The binder covers a mostly helical surface of an SCP2 domain-containing protein from Thermoprotei, where exposed hydrophobic side chains lie among charged and polar ones. It is a 75-residue minibinder that meets this surface with its second and third helices and the loop between them. Nothing here is measured: structures and outcomes alike are computed predictions.

Target: MSTFIFPSPEWAKKFCEALNNSKEYGEAGRVWVWPILFITTDLPENLRNLYPSDKPGFILDLYNGECRESRFFEDSSKADAPFVIIARFRDWVDVIQGRESPLSAFLKRKLVLVKGDMSAILRYVNAAIEMVKTAQSVGGV

Starting binder: NRIRRRLKKELERLARELKALGDEKAWRKNKERLQFTIKYLEDDEVDTELVIMAGRAAIEIAREVIAEVKARQAQ

Backbone model:
Amino acid sequence: MSTFIFPSPEWAKKFCEALNNSKEYGEAGRVWVWPILFITTDLPENLRNLYPSDKPGFILDLYNGECRESRFFEDSSKADAPFVIIARFRDWVDVIQGRESPLSAFLKRKLVLVKGDMSAILRYVNAAIEMVKTAQSVGGV
Amino acid sequence: NRIRRRLKKELERLARELKALGDEKAWRKNKERLQFTIKYLEDDEVDTELVIMAGRAAIEIAREVIAEVKARQAQ
Repeated sequence: MSTFIFPSPEWAKKFCEALNNSKEYGEAGRVWVWPILFITTDLPENLRNLYPSDKPGFILDLYNGECRESRFFEDSSKADAPFVIIARFRDWVDVIQGRESPLSAFLKRKLVLVKGDMSAILRYVNAAIEMVKTAQSVGGV
Repeated sequence: NRIRRRLKKELERLARELKALGDEKAWRKNKERLQFTIKYLEDDEVDTELVIMAGRAAIEIAREVIAEVKARQAQ
């Protein structure tokens, strides 16, 4: 018995698939056409030994309300995308589990946009809300 | 902060206008962003520059949604 856990290649793949099955994300994400790299830091002890670096990440190729591909990087220094968001493991989990809204997390700098246009992210907030609801359905957090 | 107060007042006005148009689907899709943005414009814990950017973005989106709803109702 194995449950895939956040963050992992299996989790990212299931998340991308779940986004494609969400009518709500399909509608809200229609204006967005840029891949996003999601980087996780400060992994708990039980997850740090899974990856050679302490900063794994995954890219979702988001386009017009679809997720065309997920790519996982055990070392996020090997990855790049036009938008890059970094957060601690705890902060990602708080957002995914609904304890913190994605808007609040950005406004408090718990999710940090380190590459890309913040104005575009702020217009994407409705889609981010649907992404979080979809991520909750994946489990593993 | 006078900018945050001005943005909050305008956003509240736009939220009332959108709700009053009676398009329940449009209201449902937009109410959460509107309500949270209004809340965070008052929140001292958020970054001031980011919340001002969020407020301006929310106003632009609300105006677009209102125009879209009005156009559909005019058909």

Every edit is made in the binder, on the best design so far. Below, E27 and all residues numbered above 100 belong to the target, and the rest belong to the binder.

Q: Y40 in helix 2 rests on target L103, S104 and L107, and loop residue E45 forms a salt bridge with K108. Do Y40V and E45L make this a weaker predicted binder?

A: Yes, far weaker, with no reliable placement on the target. Leucine cannot pair with the lysine's charge, which may matter, but the two effects cannot be separated. The starting design stays.

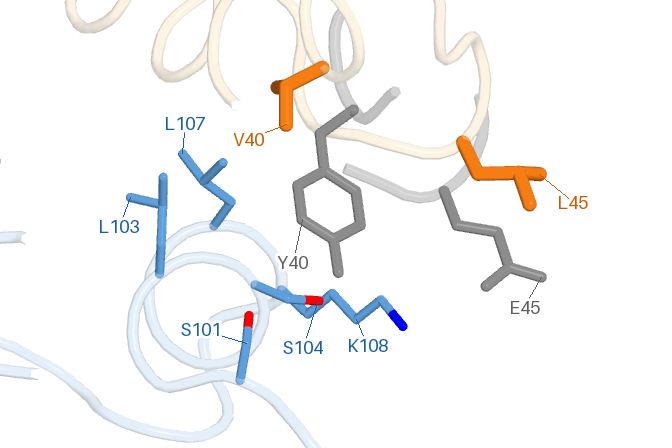
Y40V and E45L near target L103, L107 and K108, with old side chains gray, new ones orange and target residues blue. These views use one predicted model apiece and draw its polar contacts as dashes; the text follows the consensus of the predictions, so the two can differ.

Q: In helix 3, M53 lies against target M118, S119 and L122, and E64 pairs with R123. Do M53E and E64K hurt or help predicted binding?

A: They hurt and are dropped. E53 keeps only L122, and K64 has no lasting contact. A charge on a greasy patch and a lysine facing an arginine are both plausible costs.

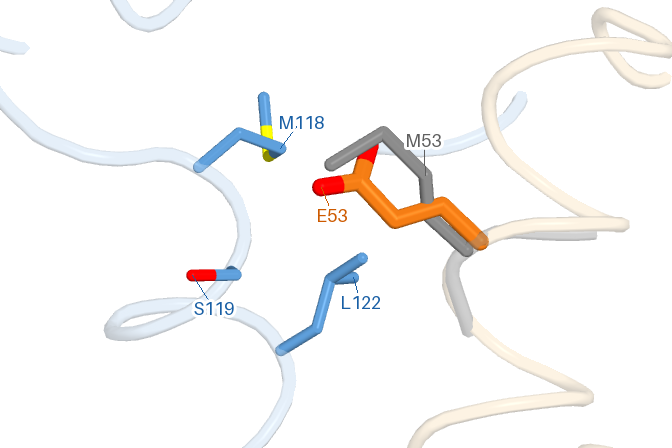
M53E beside target M118, S119 and L122.

Q: K29 in helix 2 packs and pairs with target E27 and has a backbone hydrogen bond with N126, while I61 in helix 3 leans on R123. Would the K29R, I61R candidate be expected to bind less well than the best design so far?

A: Yes, less well, so it is set aside. R29 keeps both polar links but loses the packing, and R61 lets go of R123. These small losses may add up in this design.

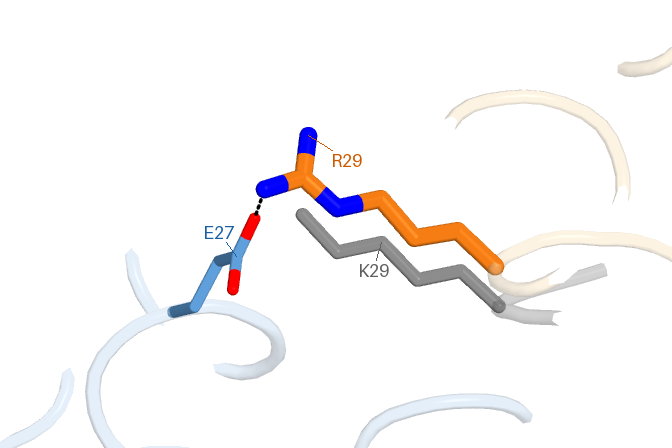
K29R beside target E27.

Q: M53 covers target M118, S119 and L122, and its neighbour A54 also touches L122. How would you characterise the predicted effect of M53A with A54I on binding?

A: Strongly unfavourable: no dependable complex emerges, and neither edit is kept. Alanine probably leaves a gap, while branched isoleucine may crowd a spot where the helix sits close to the target.

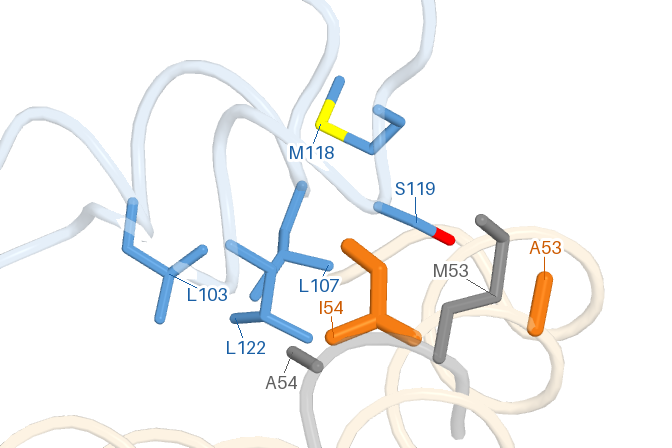
A54I and M53A near target L107, M118 and L122.

Q: L50 in helix 3 sits among target L107, R109 and M118, and E64 pairs with R123. Do L50A and E64K weaken predicted binding?

A: Yes, greatly, and the candidate is discarded with its position on the target uncertain. The earlier candidate carrying E64K suffered less, which suggests that stripping away the leucine's hydrophobic contact is costly.

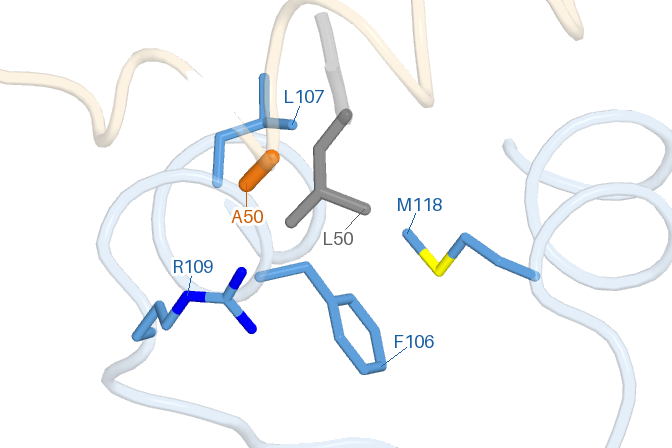
L50A among target F106, L107, R109 and M118.

Q: L50 contacts target L107, R109 and M118, while A57, further along helix 3, only grazes L122 and R123. Are L50F and A57D a help or a hindrance to modelled binding?

A: A serious hindrance, and both are dropped. The binder has no clear docking position. The ring may be too bulky for the leucine's place, or aspartate may be poorly tolerated beside L122.

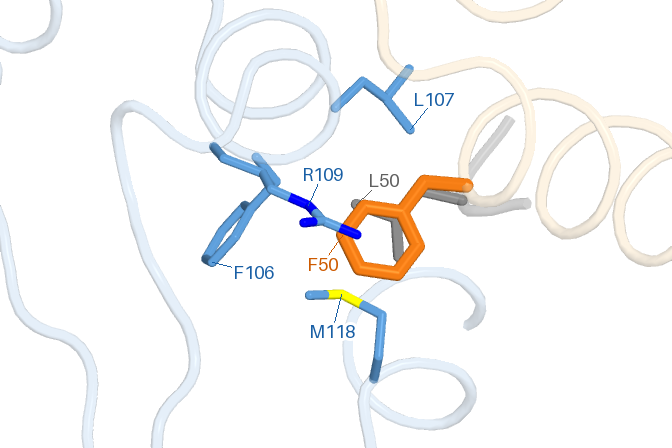
L50F among target F106, L107, R109 and M118.

Q: E32 in helix 2 lies on target I129, and A57 just brushes L122 and R123. Would the E32D, A57S candidate bind less well in the prediction?

A: No, it is predicted to bind better and becomes the best design so far. The shorter D32 leaves I129, while S57 settles against L122. Serine may fill a narrow gap a little better than alanine, though neither edit is tried alone.

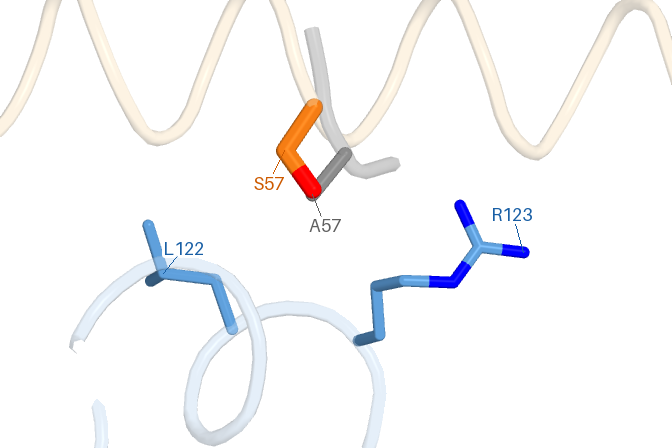
A57S beside target L122 and R123.

Q: In the loop, E45 pairs with target K108, and V46 packs against L107 and K108. What is the computed effect of E45W and V46E on binding?

A: Very unfavourable. No trustworthy arrangement is found, and the edits go no further. Swapping the loop's acidic and hydrophobic positions probably mismatches both, taking the charge from its partner and putting another against a leucine.

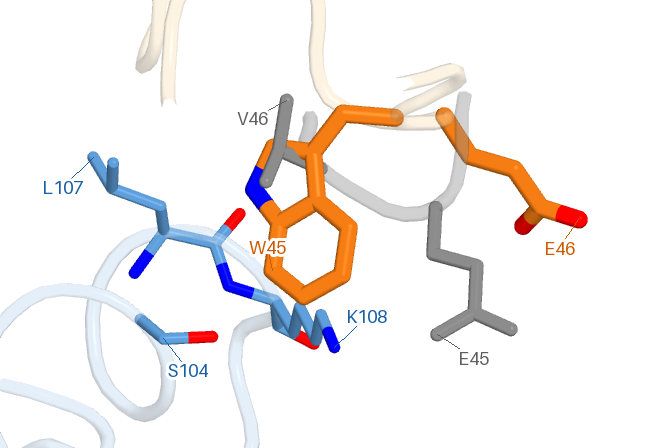
E45W and V46E near target S104, L107 and K108, with the variant laid onto the earlier design's pose.

Q: Loop residue D47 makes a backbone-to-backbone hydrogen bond with target L107 and a salt bridge with R109, while E49 in helix 3 has no regular partner on the target. Do D47V and E49K make a weaker predicted binder?

A: Yes, much weaker, with no settled binding position, so neither stays. Valine cannot pair with R109, and lysine adds positive charge near an already positive stretch of the target. Either could contribute.

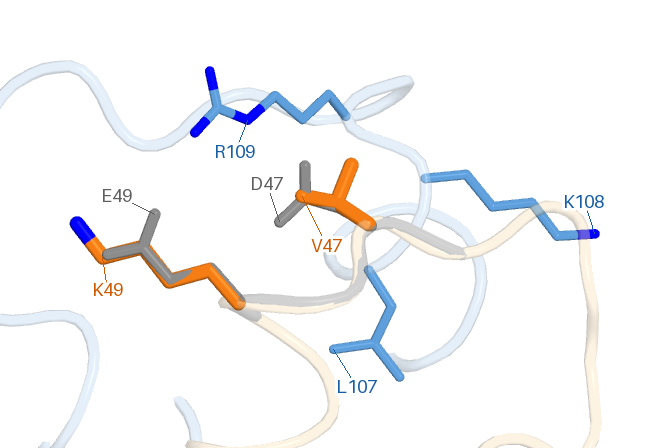
D47V and E49K near target L107, K108 and R109.

Q: D47 holds target L107 by the backbone and R109 by charge, and I61 rests on R123. Do D47E and I61Q hurt or help predicted binding?

A: They hurt badly and are rejected. E47 keeps the backbone bond and touches R109, but the salt bridge is gone. Q61 stays on R123 and adds a hydrogen bond to the L122 backbone, while binder F36 shifts from I129 to S101. The lost bridge suggests that the acid's length matters at 47.

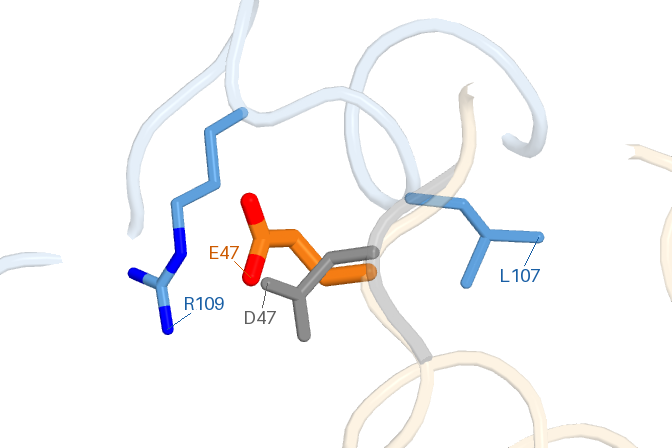
D47E beside target L107 and R109.

Q: In helix 2, F36 lies on target I129, while Y40 now hydrogen-bonds to S101 and covers L103, S104 and L107. Would the F36D, Y40A candidate be expected to bind less well?

A: No, it is predicted to bind better, and both edits are carried forward. D36 only skims S101, L103 and I129, and A40 hardly reaches L107. Elsewhere, salt bridges form from D32 to K133 and from D43 to K108, and R33 packs against N126. Removing two rings may let the binder reseat and make these contacts.

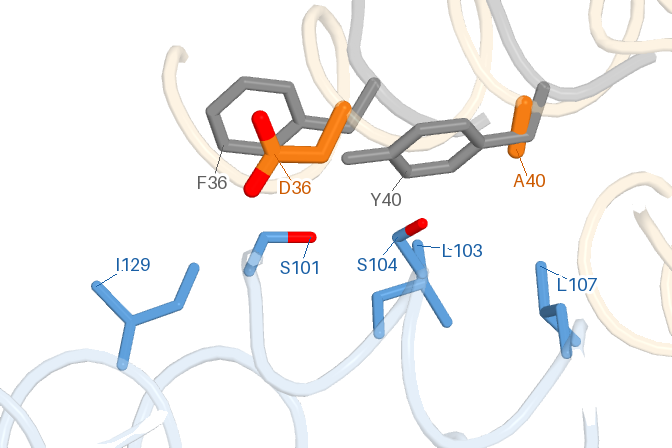
Y40A and F36D near target S101, L103, L107 and I129.

Q: R33 in helix 2 hydrogen-bonds to the backbone of target L122 and lies across V125 and N126, while L50 contacts L107 and R109. How do R33F and L50D affect predicted binding?

A: Very unfavourably: the complex cannot be modelled with confidence, and the pair is abandoned. A charge in place of the hydrophobic L50 is a likely cause, although the rigid ring at 33 may also fit poorly.

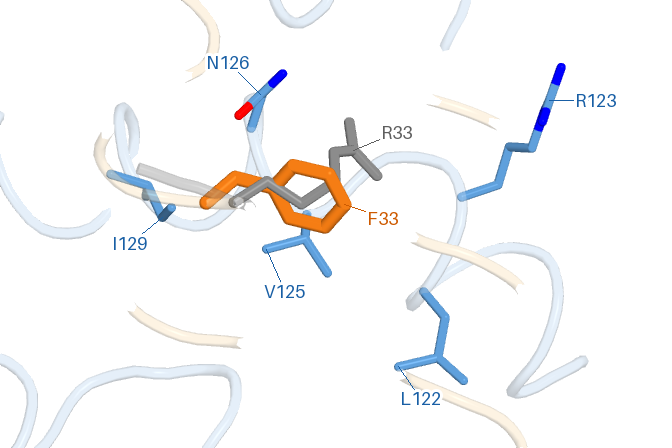
R33F near target L122, V125 and N126.

Q: E45 packs and pairs with target K108, and I61 touches R123. Do E45D and I61R weaken modelled binding?

A: No, it is essentially unchanged, and the edits are not adopted. D45 touches K108 without a salt bridge, R61 makes no lasting contact, and E64 loses its bridge to R123. New contacts may compensate: N30 hydrogen-bonds to N126, and D32 packs on I129.

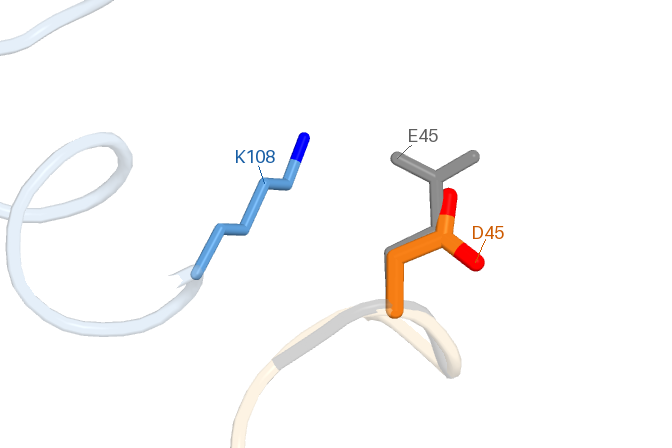
E45D beside target K108.

Q: K9 in helix 1 has no consistent target contact, and K29 has a backbone hydrogen bond with target N126. Do K9R and K29R hurt or help predicted binding?

A: Neither, so the best design so far stands. R9 still has no partner, while R29 keeps the backbone bond and adds a salt bridge with E27. Such a bridge may be worth little at the edge of the interface, where water competes.

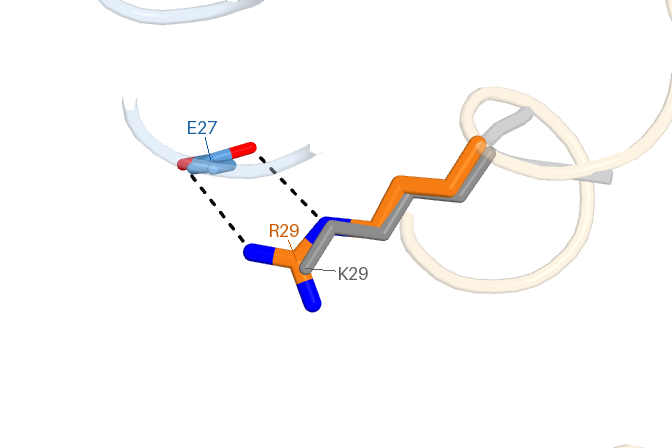
K29R beside target E27.

Q: Loop residues D43 and E45 both form salt bridges with target K108, and E45 also packs against it. Would the D43E, E45W candidate be expected to bind less well?

A: Yes, far less well, and it is discarded. W45 lies on L107 and K108, but E43 loses contact. Also gone are V46's packing on K108, D47's backbone bond with L107 and D32's bridge to K133. The bulky ring may displace the loop, with neither acid left pairing with K108.

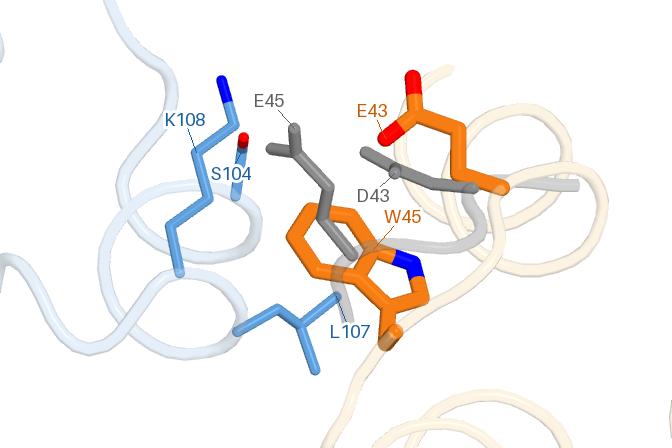
E45W and D43E near target S104, L107 and K108, with the old binder laid onto the new pose.

Q: D32 pairs with target K133, while R33 bonds to the L122 backbone and rests on V125 and N126. How would you characterise the predicted effect of D32E with R33M on binding?

A: Favourable, and this becomes the best design so far. The restored E32 reaches both I129 and K133, and M33 keeps the packing on V125 and N126. S57 now bonds to the L122 backbone in place of R33, and N30 bonds to N126 as K29 lets go. Glutamate's reach and methionine's flexible, uncharged chain may both help.

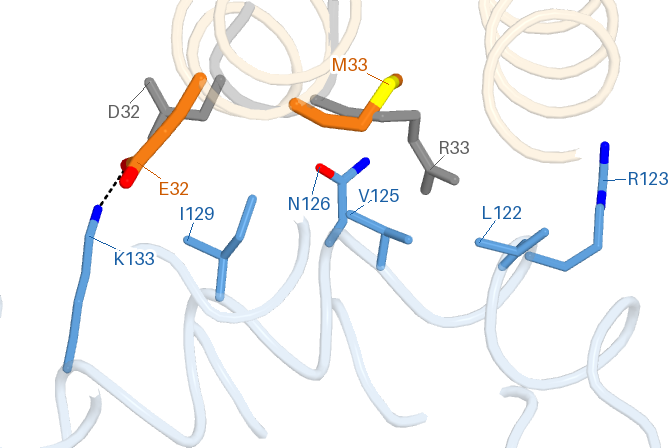
R33M and D32E near target V125, N126, I129 and K133.

Q: D36 lightly touches target S101, L103 and I129, and V46 sits against L107 and K108. Do D36L and V46Y make a weaker predicted binder?

A: Yes, far weaker, so neither is kept. L36 packs on S101, and Y46 adds packing and a hydrogen bond with S104 while keeping L107 and K108. However, D43 loses its bridge to K108, E45 its packing there, and A54 its contact with L107. The larger side chains probably push their neighbours out of place.

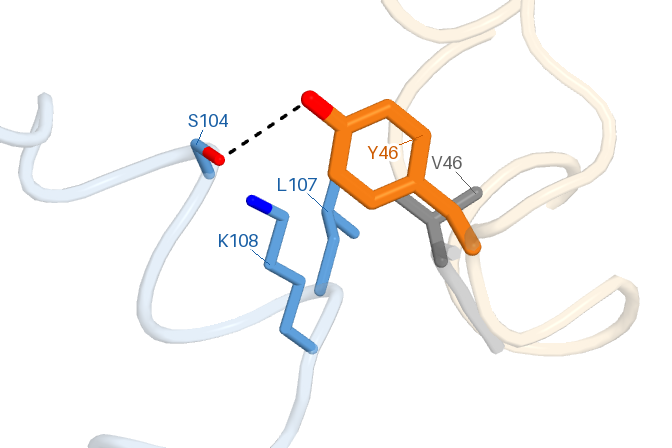
V46Y beside target S104, L107 and K108.

The overall best design carries R33M, F36D, Y40A and A57S, with position 32 back at its original glutamate. It is predicted to bind far better than the starting binder, and its interface is modelled with confidence.

Final binder: NRIRRRLKKELERLARELKALGDEKAWRKNKEMLQDTIKALEDDEVDTELVIMAGRSAIEIAREVIAEVKARQAQ

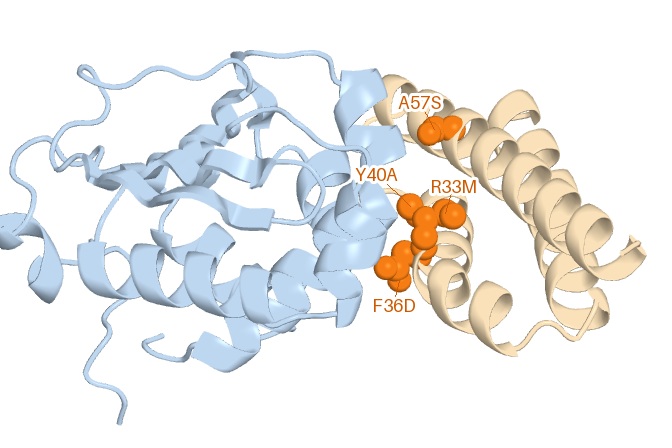
The whole final complex, with the target pale blue, the binder pale orange and side chains that differ from the start as orange spheres.

Because the edits come in pairs, the lessons for single positions are inferences. The predictions favour a hydrophobic centre of modest side chains, with binder V46, L50, V51, M53 and A54 covering target L107, M118 and L122. Every candidate that changes 46, 50, 53 or 54 fares worse. They also favour a small serine at 57 against the L122 backbone, methionine at 33 over V125 and N126, and the pairing of aspartate at 36 with alanine at 40 in place of aromatic rings.

Around that centre, the predictions favour acids facing the target's positive charges: D43 and E45 at K108, D47 at R109, E60 and E64 at R123, and E32 at K133. Length appears to count, with aspartate preferred at 43 and 47, while 45 tolerates either acid. They argue against charges in the hydrophobic centre, lysine at 64, hydrophobic replacements for the loop's acids, and large rings in the loop that gain contacts at their neighbours' expense.